# Reviewing nanobody mutations against a helical face of TnpV

The target is TnpV protein from Pseudoflavonifractor, possibly a single domain of it. The site is a helical surface where arginines, glutamates and a lysine lie among alanines, leucines and a tryptophan. A binder has to cover nonpolar surface without leaving the neighbouring charges stranded away from water.

Target sequence: MQPLTTREGTGYVLSPERYDAGVNRLGALERMWADLEARQAAIPGELQALREAGKEKTVKFRELMAEKLTNAAILSALERAERWG

Starting nanobody (VHH): QVQLQESGGGLVQAGGSLRLSCAVSGSISSNVDFDWYRQAPGKQRELVASLFSDGSTKYADSVKGRFTITRDNAKNTVYLQMNSLKPEDTAVYYCHAPDWDTDTGRVGYKYWGQGTQVTVSS

All structures and binding changes here come from computation, not experiment. Numbering is sequential along each chain and follows no antibody scheme.

At the start, binder D33 forms salt bridges with target R80 and R83, binder D35 pairs with R83, and binder S53 hydrogen-bonds to R80. The binder's L47, S50, F52 and K58 gather around target W84. In CDR3, W100 rests on target Q40 and T102 on target A72.

Mutations are always in the binder. Each candidate is built on and compared with the reference, the best design so far.

## N31M+D33E+G105Y

With N31M+D33E+G105Y, the complex is predicted to be less stable. No reliable binding pose emerges. N31 has no steady partner in the reference and G105 only grazes target Q40 and K68, whereas D33 bridges target R80 and R83. Glutamate keeps the charge but reaches farther, which may spoil that geometry, although either new bulky residue could also be responsible.

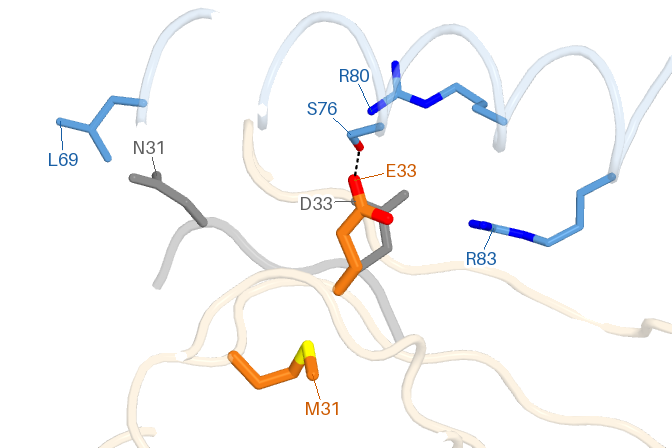
D33E and N31M near target L69, S76, R80 and R83, with old side chains in gray, new ones in orange and target residues in blue. Throughout, dashed lines are the polar contacts of just the one model drawn; the description keeps to bonds found in a majority of the models.

## P98I+V107P

The predicted change for P98I+V107P is an increase in binding. Both CDR3 positions previously just brush the target. Now I98 lies against target E79 and R83, and P107 against target Q40 and L75. Binder W100 also gains contact with target S76, and binder K110 forms a salt bridge with E79.

Long charged side chains have nonpolar stems that isoleucine can cover, and moving the proline may reshape the loop. The pair shares the credit, and this candidate becomes the reference.

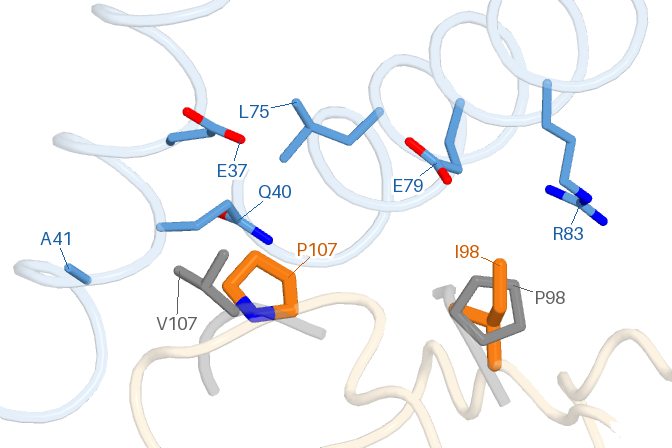
V107P and P98I with target E37, Q40, A41, L75, E79 and R83.

## D33Y+D35L+S53T

Predicted affinity falls sharply with D33Y+D35L+S53T. The model cannot place this binder with confidence. Both CDR1 carboxylates that pair with target R80 and R83 are gone, and the serine that bonds to R80 gains a methyl branch. Losing the countercharges is the likeliest cause.

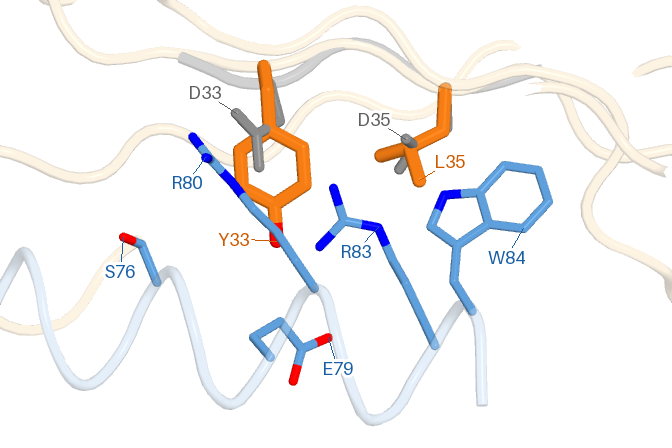
D33Y and D35L laid onto the reference pose, beside target S76, E79, R80, R83 and W84.

## S50E+I98V

The computed verdict on S50E+I98V is strongly detrimental. No dependable pose is found. In the reference, S50 sits against target W84 and hydrogen-bonds to it, so a longer, charged glutamate may fit poorly. Valine also shortens the side chain covering target E79 and R83.

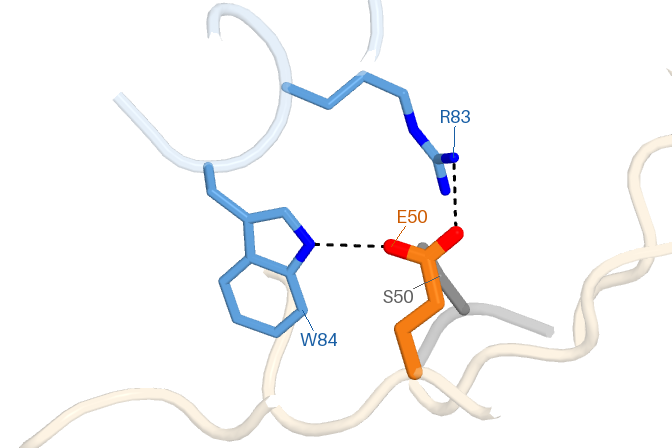
S50E beside target R83 and W84.

## D35R+I98L+G105Q

D35R+I98L+G105Q is a large predicted loss for binding. The pose becomes uncertain. D35R puts a positive charge where an acid pairs with target R83, making repulsion a plausible explanation. I98L reshapes another contact with R83, and G105Q adds a side chain near target Q40 and A41.

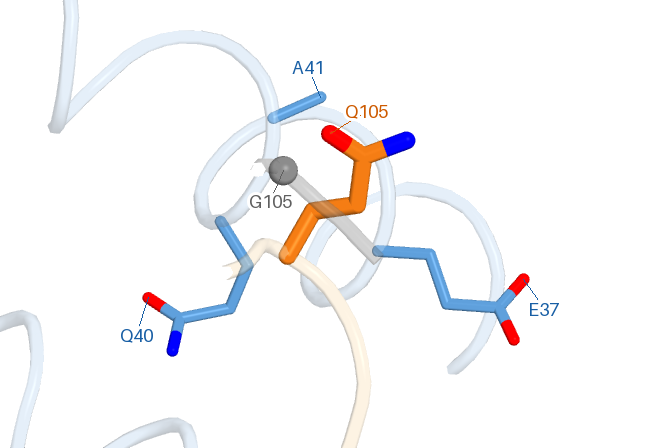
G105Q near target E37, Q40 and A41.

## D33V+G105N+P107V

If the binder acquires D33V+G105N+P107V, the modelled complex is far less stable. It has no trustworthy pose. Valine at 33 cannot form salt bridges with target R80 and R83, and valine at 107 removes the proline lying on target Q40 and L75. Either could matter, as could replacing the flexible G105.

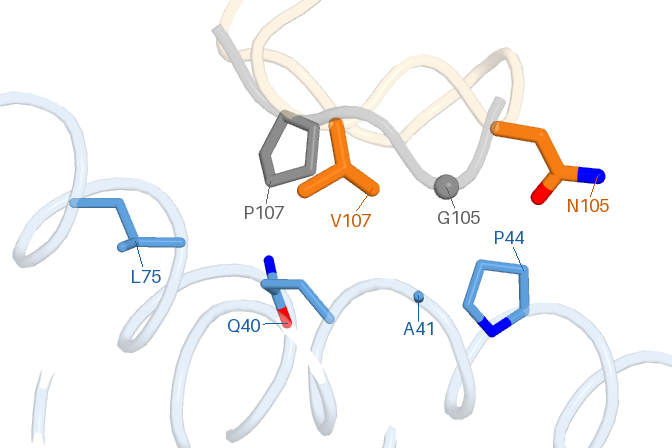
P107V and G105N with target Q40, A41, P44 and L75.

## D33L+W100K

The expected change for D33L+W100K is a steep decrease in binding. The model settles on no clear arrangement. Leucine is close to aspartate in shape but offers the target arginines no charge. Meanwhile, lysine replaces the broad ring covering target L75, S76 and E79, so both a polar and a nonpolar contact are at stake.

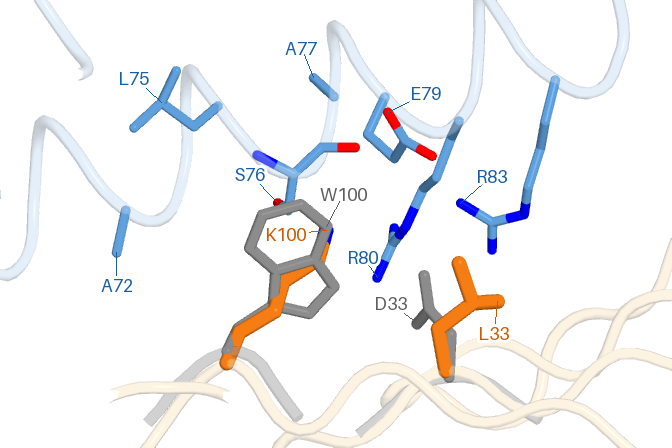
W100K and D33L laid onto the reference pose, with target A72, L75, S76, A77, E79, R80 and R83.

## Y59Q+I98T

Predicted affinity goes down with Y59Q+I98T. Position 59 only grazes target W84 before and after, but T98 loses isoleucine's hold on target E79 and R83. Binder K110 also ends up near the like-charged R83. Threonine is probably too short and polar to cover this patch.

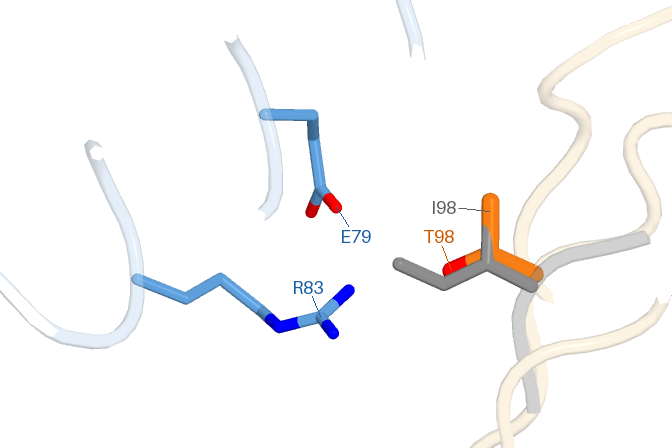
I98T beside target E79 and R83.

## F52Y+S56G+W100F

The modelled effect of F52Y+S56G+W100F is inconsequential, and the reference stays. Y52 remains on target R80 and trades packing against target W84 for a hydrogen bond. F100 keeps target S76 and E79 but loses L75, while position 56 stays out of contact.

The pose shifts: binder T104 gains a backbone hydrogen bond to target Q40, and binder P107 moves from Q40 to E79. These gains and losses appear to cancel.

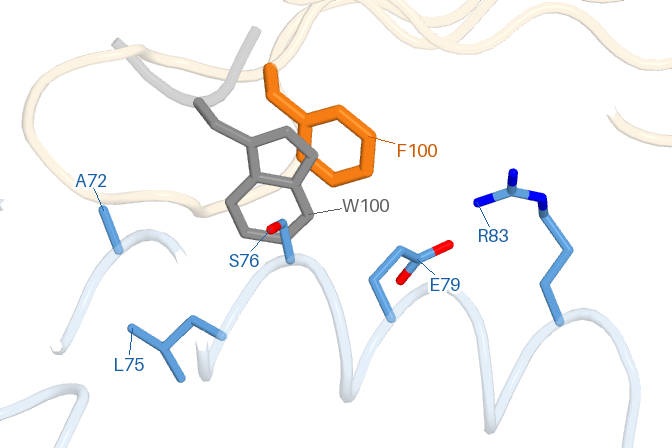
W100F with target A72, L75, S76, E79 and R83.

## F52Q+S53Y+D103E

F52Q+S53Y+D103E is a predicted loss for binding. Q52 keeps target R80 but leaves W84, and Y53 lacks serine's hydrogen bond to R80. E103 gains a salt bridge with target K68 and a backbone hydrogen bond to target Q40.

The binder shifts and makes further CDR3 contacts, but its D33 loses target R83, its S50 loses the bond to W84, and its I98 leaves target E79. The new contacts apparently cannot make up for this disruption.

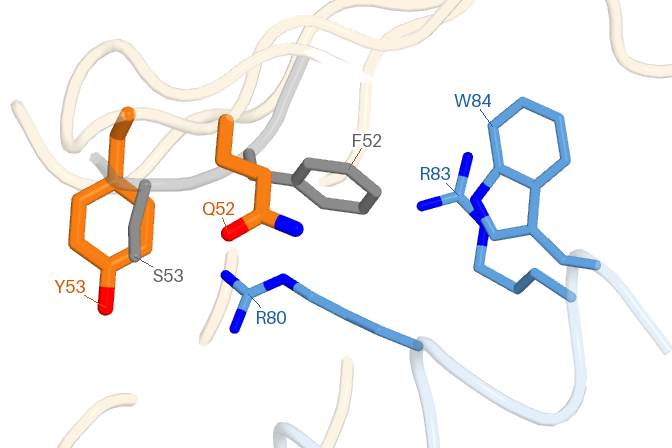
F52Q and S53Y with target R80, R83 and W84.

## I98L+G105L

With I98L+G105L, the complex is predicted to be about as stable as before, so neither mutation is kept. L98 covers target E79 but not R83, L105 finds no steady partner, and binder P107 lets go of target Q40. Leucine seems tolerable at 98, which strengthens the case against D35R in the earlier candidate containing I98L.

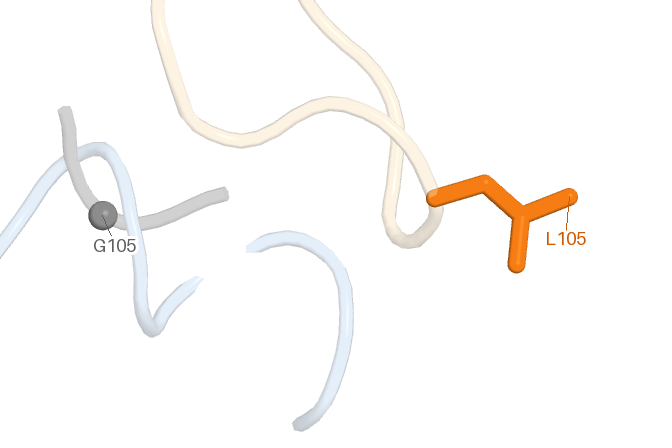
G105L, with the reference binder laid onto the new pose and no target residue close enough to be drawn.

## N31F+W100M+G105D

The computed change for N31F+W100M+G105D is an increase in binding. Where N31 has no steady contact, F31 covers target L69, A72 and A73, a nonpolar patch whose small alanines leave room for a ring. Flexible M100 keeps target L75, S76 and E79, adds A72, and makes a backbone hydrogen bond to Q40.

D105 has no steady partner. Binder D101 gains a salt bridge with target K68, while binder P107 loses Q40. Better nonpolar coverage probably explains the gain, though no mutation is isolated. All three enter the reference.

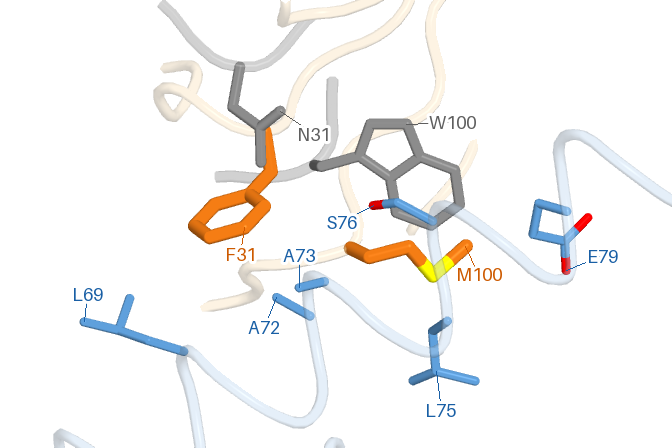
W100M and N31F with target L69, A72, A73, L75, S76 and E79.

## S50R+Y109I

Predicted affinity drops steeply with S50R+Y109I. No convincing pose remains. Y109 only skims target E37, Q40 and A41, so suspicion falls on the loss of S50's hydrogen bond and close fit to target W84. Arginine would also bring bulk and positive charge near target R83.

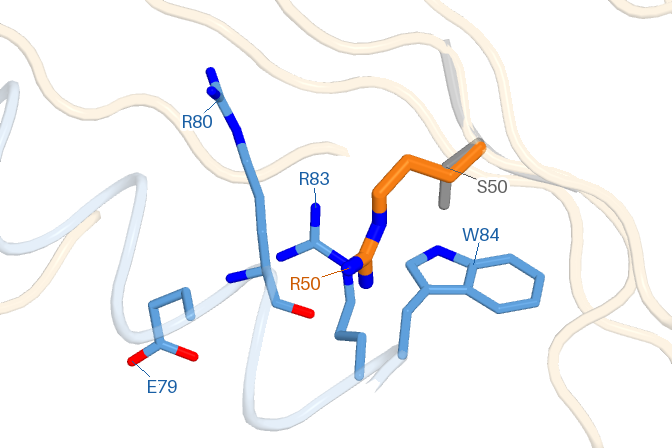
S50R laid onto the reference pose, near target E79, R80, R83 and W84.

## F52Y+Y59A+T102F

The computed verdict on F52Y+Y59A+T102F is beneficial. F102 gives up threonine's hydrogen bond to the backbone of target Q40 and instead lies across Q40 and A41, keeping its own backbone bond to target K68. Y52 stays on target R80 but no longer rests on W84, and position 59 remains marginal.

The ring at 102 is the most plausible contributor, since F52Y also appears in a neutral candidate, but this is an inference. The reference takes all three mutations.

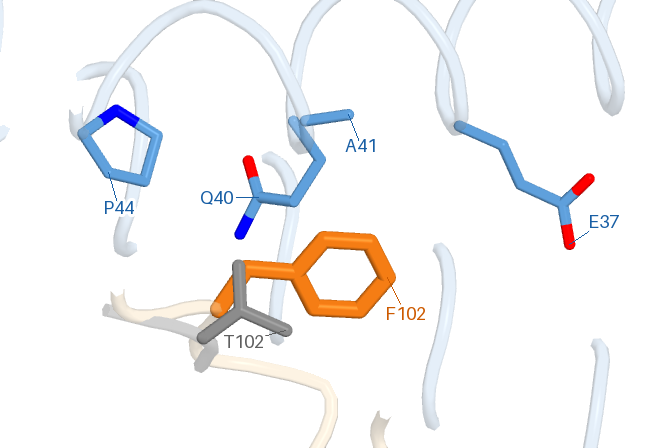
T102F with target E37, Q40, A41 and P44.

## D35G+S53W

D35G+S53W is a large predicted loss for binding. G35 abandons target R83, and W53 exchanges the hydrogen bond to target R80 for contact with A73 and a bond to S76. Binder D33 loses its salt bridges to both arginines, and binder F31 loses A73.

New hydrogen bonds form from binder D33, Y52 and Y109 to target S76, W84 and E37, respectively. They seem a poor substitute for the charge pairing.

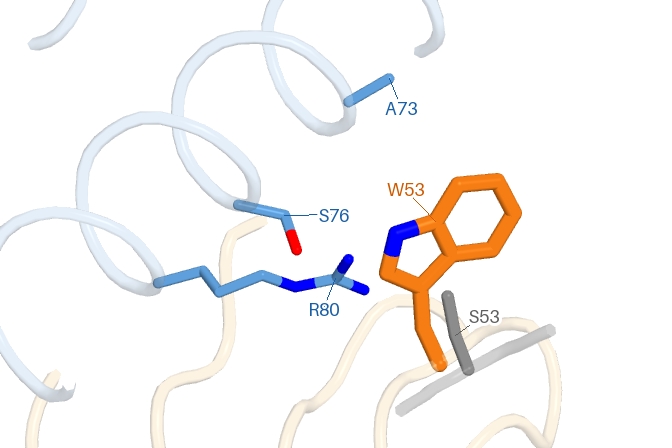
S53W with target A73, S76 and R80.

## S50A+F102L+Y109R

Once the binder carries S50A+F102L+Y109R, the complex is expected to be much less stable. Its pose is unresolved. Alanine adds no bulk at 50 but removes the hydroxyl, suggesting that the hydrogen bond to target W84 matters. However, losing the ring on target Q40 and A41, or adding arginine near target E37, could also contribute.

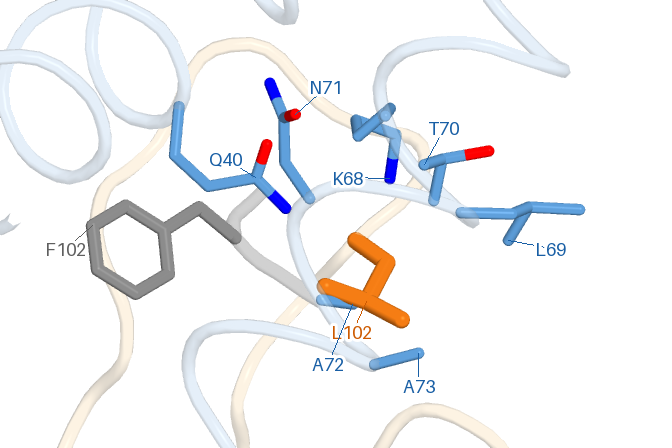
F102L laid onto the reference pose, with target Q40, K68, L69, T70, N71, A72 and A73.

## F31W+F102Q+K110Y

The predicted change for F31W+F102Q+K110Y is a decrease in binding. W31 covers the same target L69, A72 and A73 as phenylalanine. Q102 keeps the backbone bond to target K68 but no longer covers Q40 and A41. Y110 replaces the salt bridge to target E79 with packing and hydrogen bonds to E37 and E79. The lost ring and lost charge pair are the likelier causes.

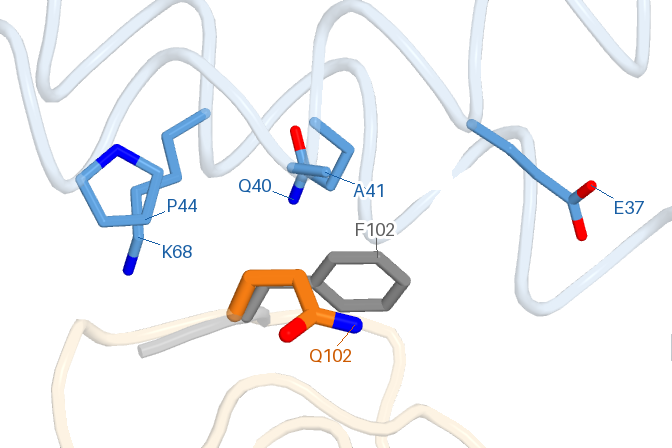
F102Q with target E37, Q40, A41, P44 and K68.

## The resulting design

The best design overall carries N31F+F52Y+Y59A+P98I+W100M+T102F+G105D+V107P. It has a confidently modelled interface and is predicted to bind far better than the start.

Final sequence: QVQLQESGGGLVQAGGSLRLSCAVSGSISSFVDFDWYRQAPGKQRELVASLYSDGSTKAADSVKGRFTITRDNAKNTVYLQMNSLKPEDTAVYYCHAIDMDFDTDRPGYKYWGQGTQVTVSS

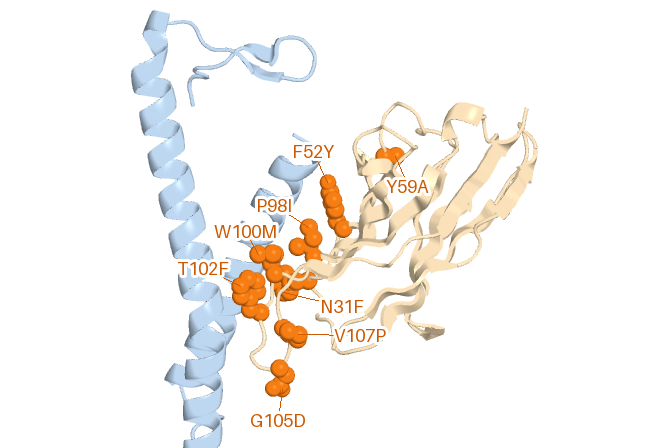
The whole final complex, with the target in pale blue, the binder in pale orange and side chains that differ from the start as orange spheres.

## What this target wants

The predictions favor aspartates at binder positions 33 and 35, facing target R80 and R83, with serines at 50 and 53 bonding to target W84 and R80. Every candidate that alters one of these fares worse, although always alongside other mutations. Binder L47, K58 and A60 also contact W84, but are untested.

Around this polar core, the models favor nonpolar coverage: an aromatic ring at 31 on target L69, A72 and A73, another at 52 on R80, and phenylalanine at 102 on Q40 and A41. Isoleucine or leucine suits 98, near target E79 and R83, and methionine suits 100, across A72, L75, S76 and E79. Proline at 107 arrives with a predicted gain, though its direct contacts do not last. Binder D101 and K110 supply countercharges for target K68 and E79, while 59 and 105 contribute little direct contact.

The predictions argue against removing or reversing the CDR1 charges, replacing S50, putting bulky rings at 53, or placing polar side chains at 98, 100 and 102. New contacts elsewhere do not rescue candidates that disturb the pairing with R80 and R83.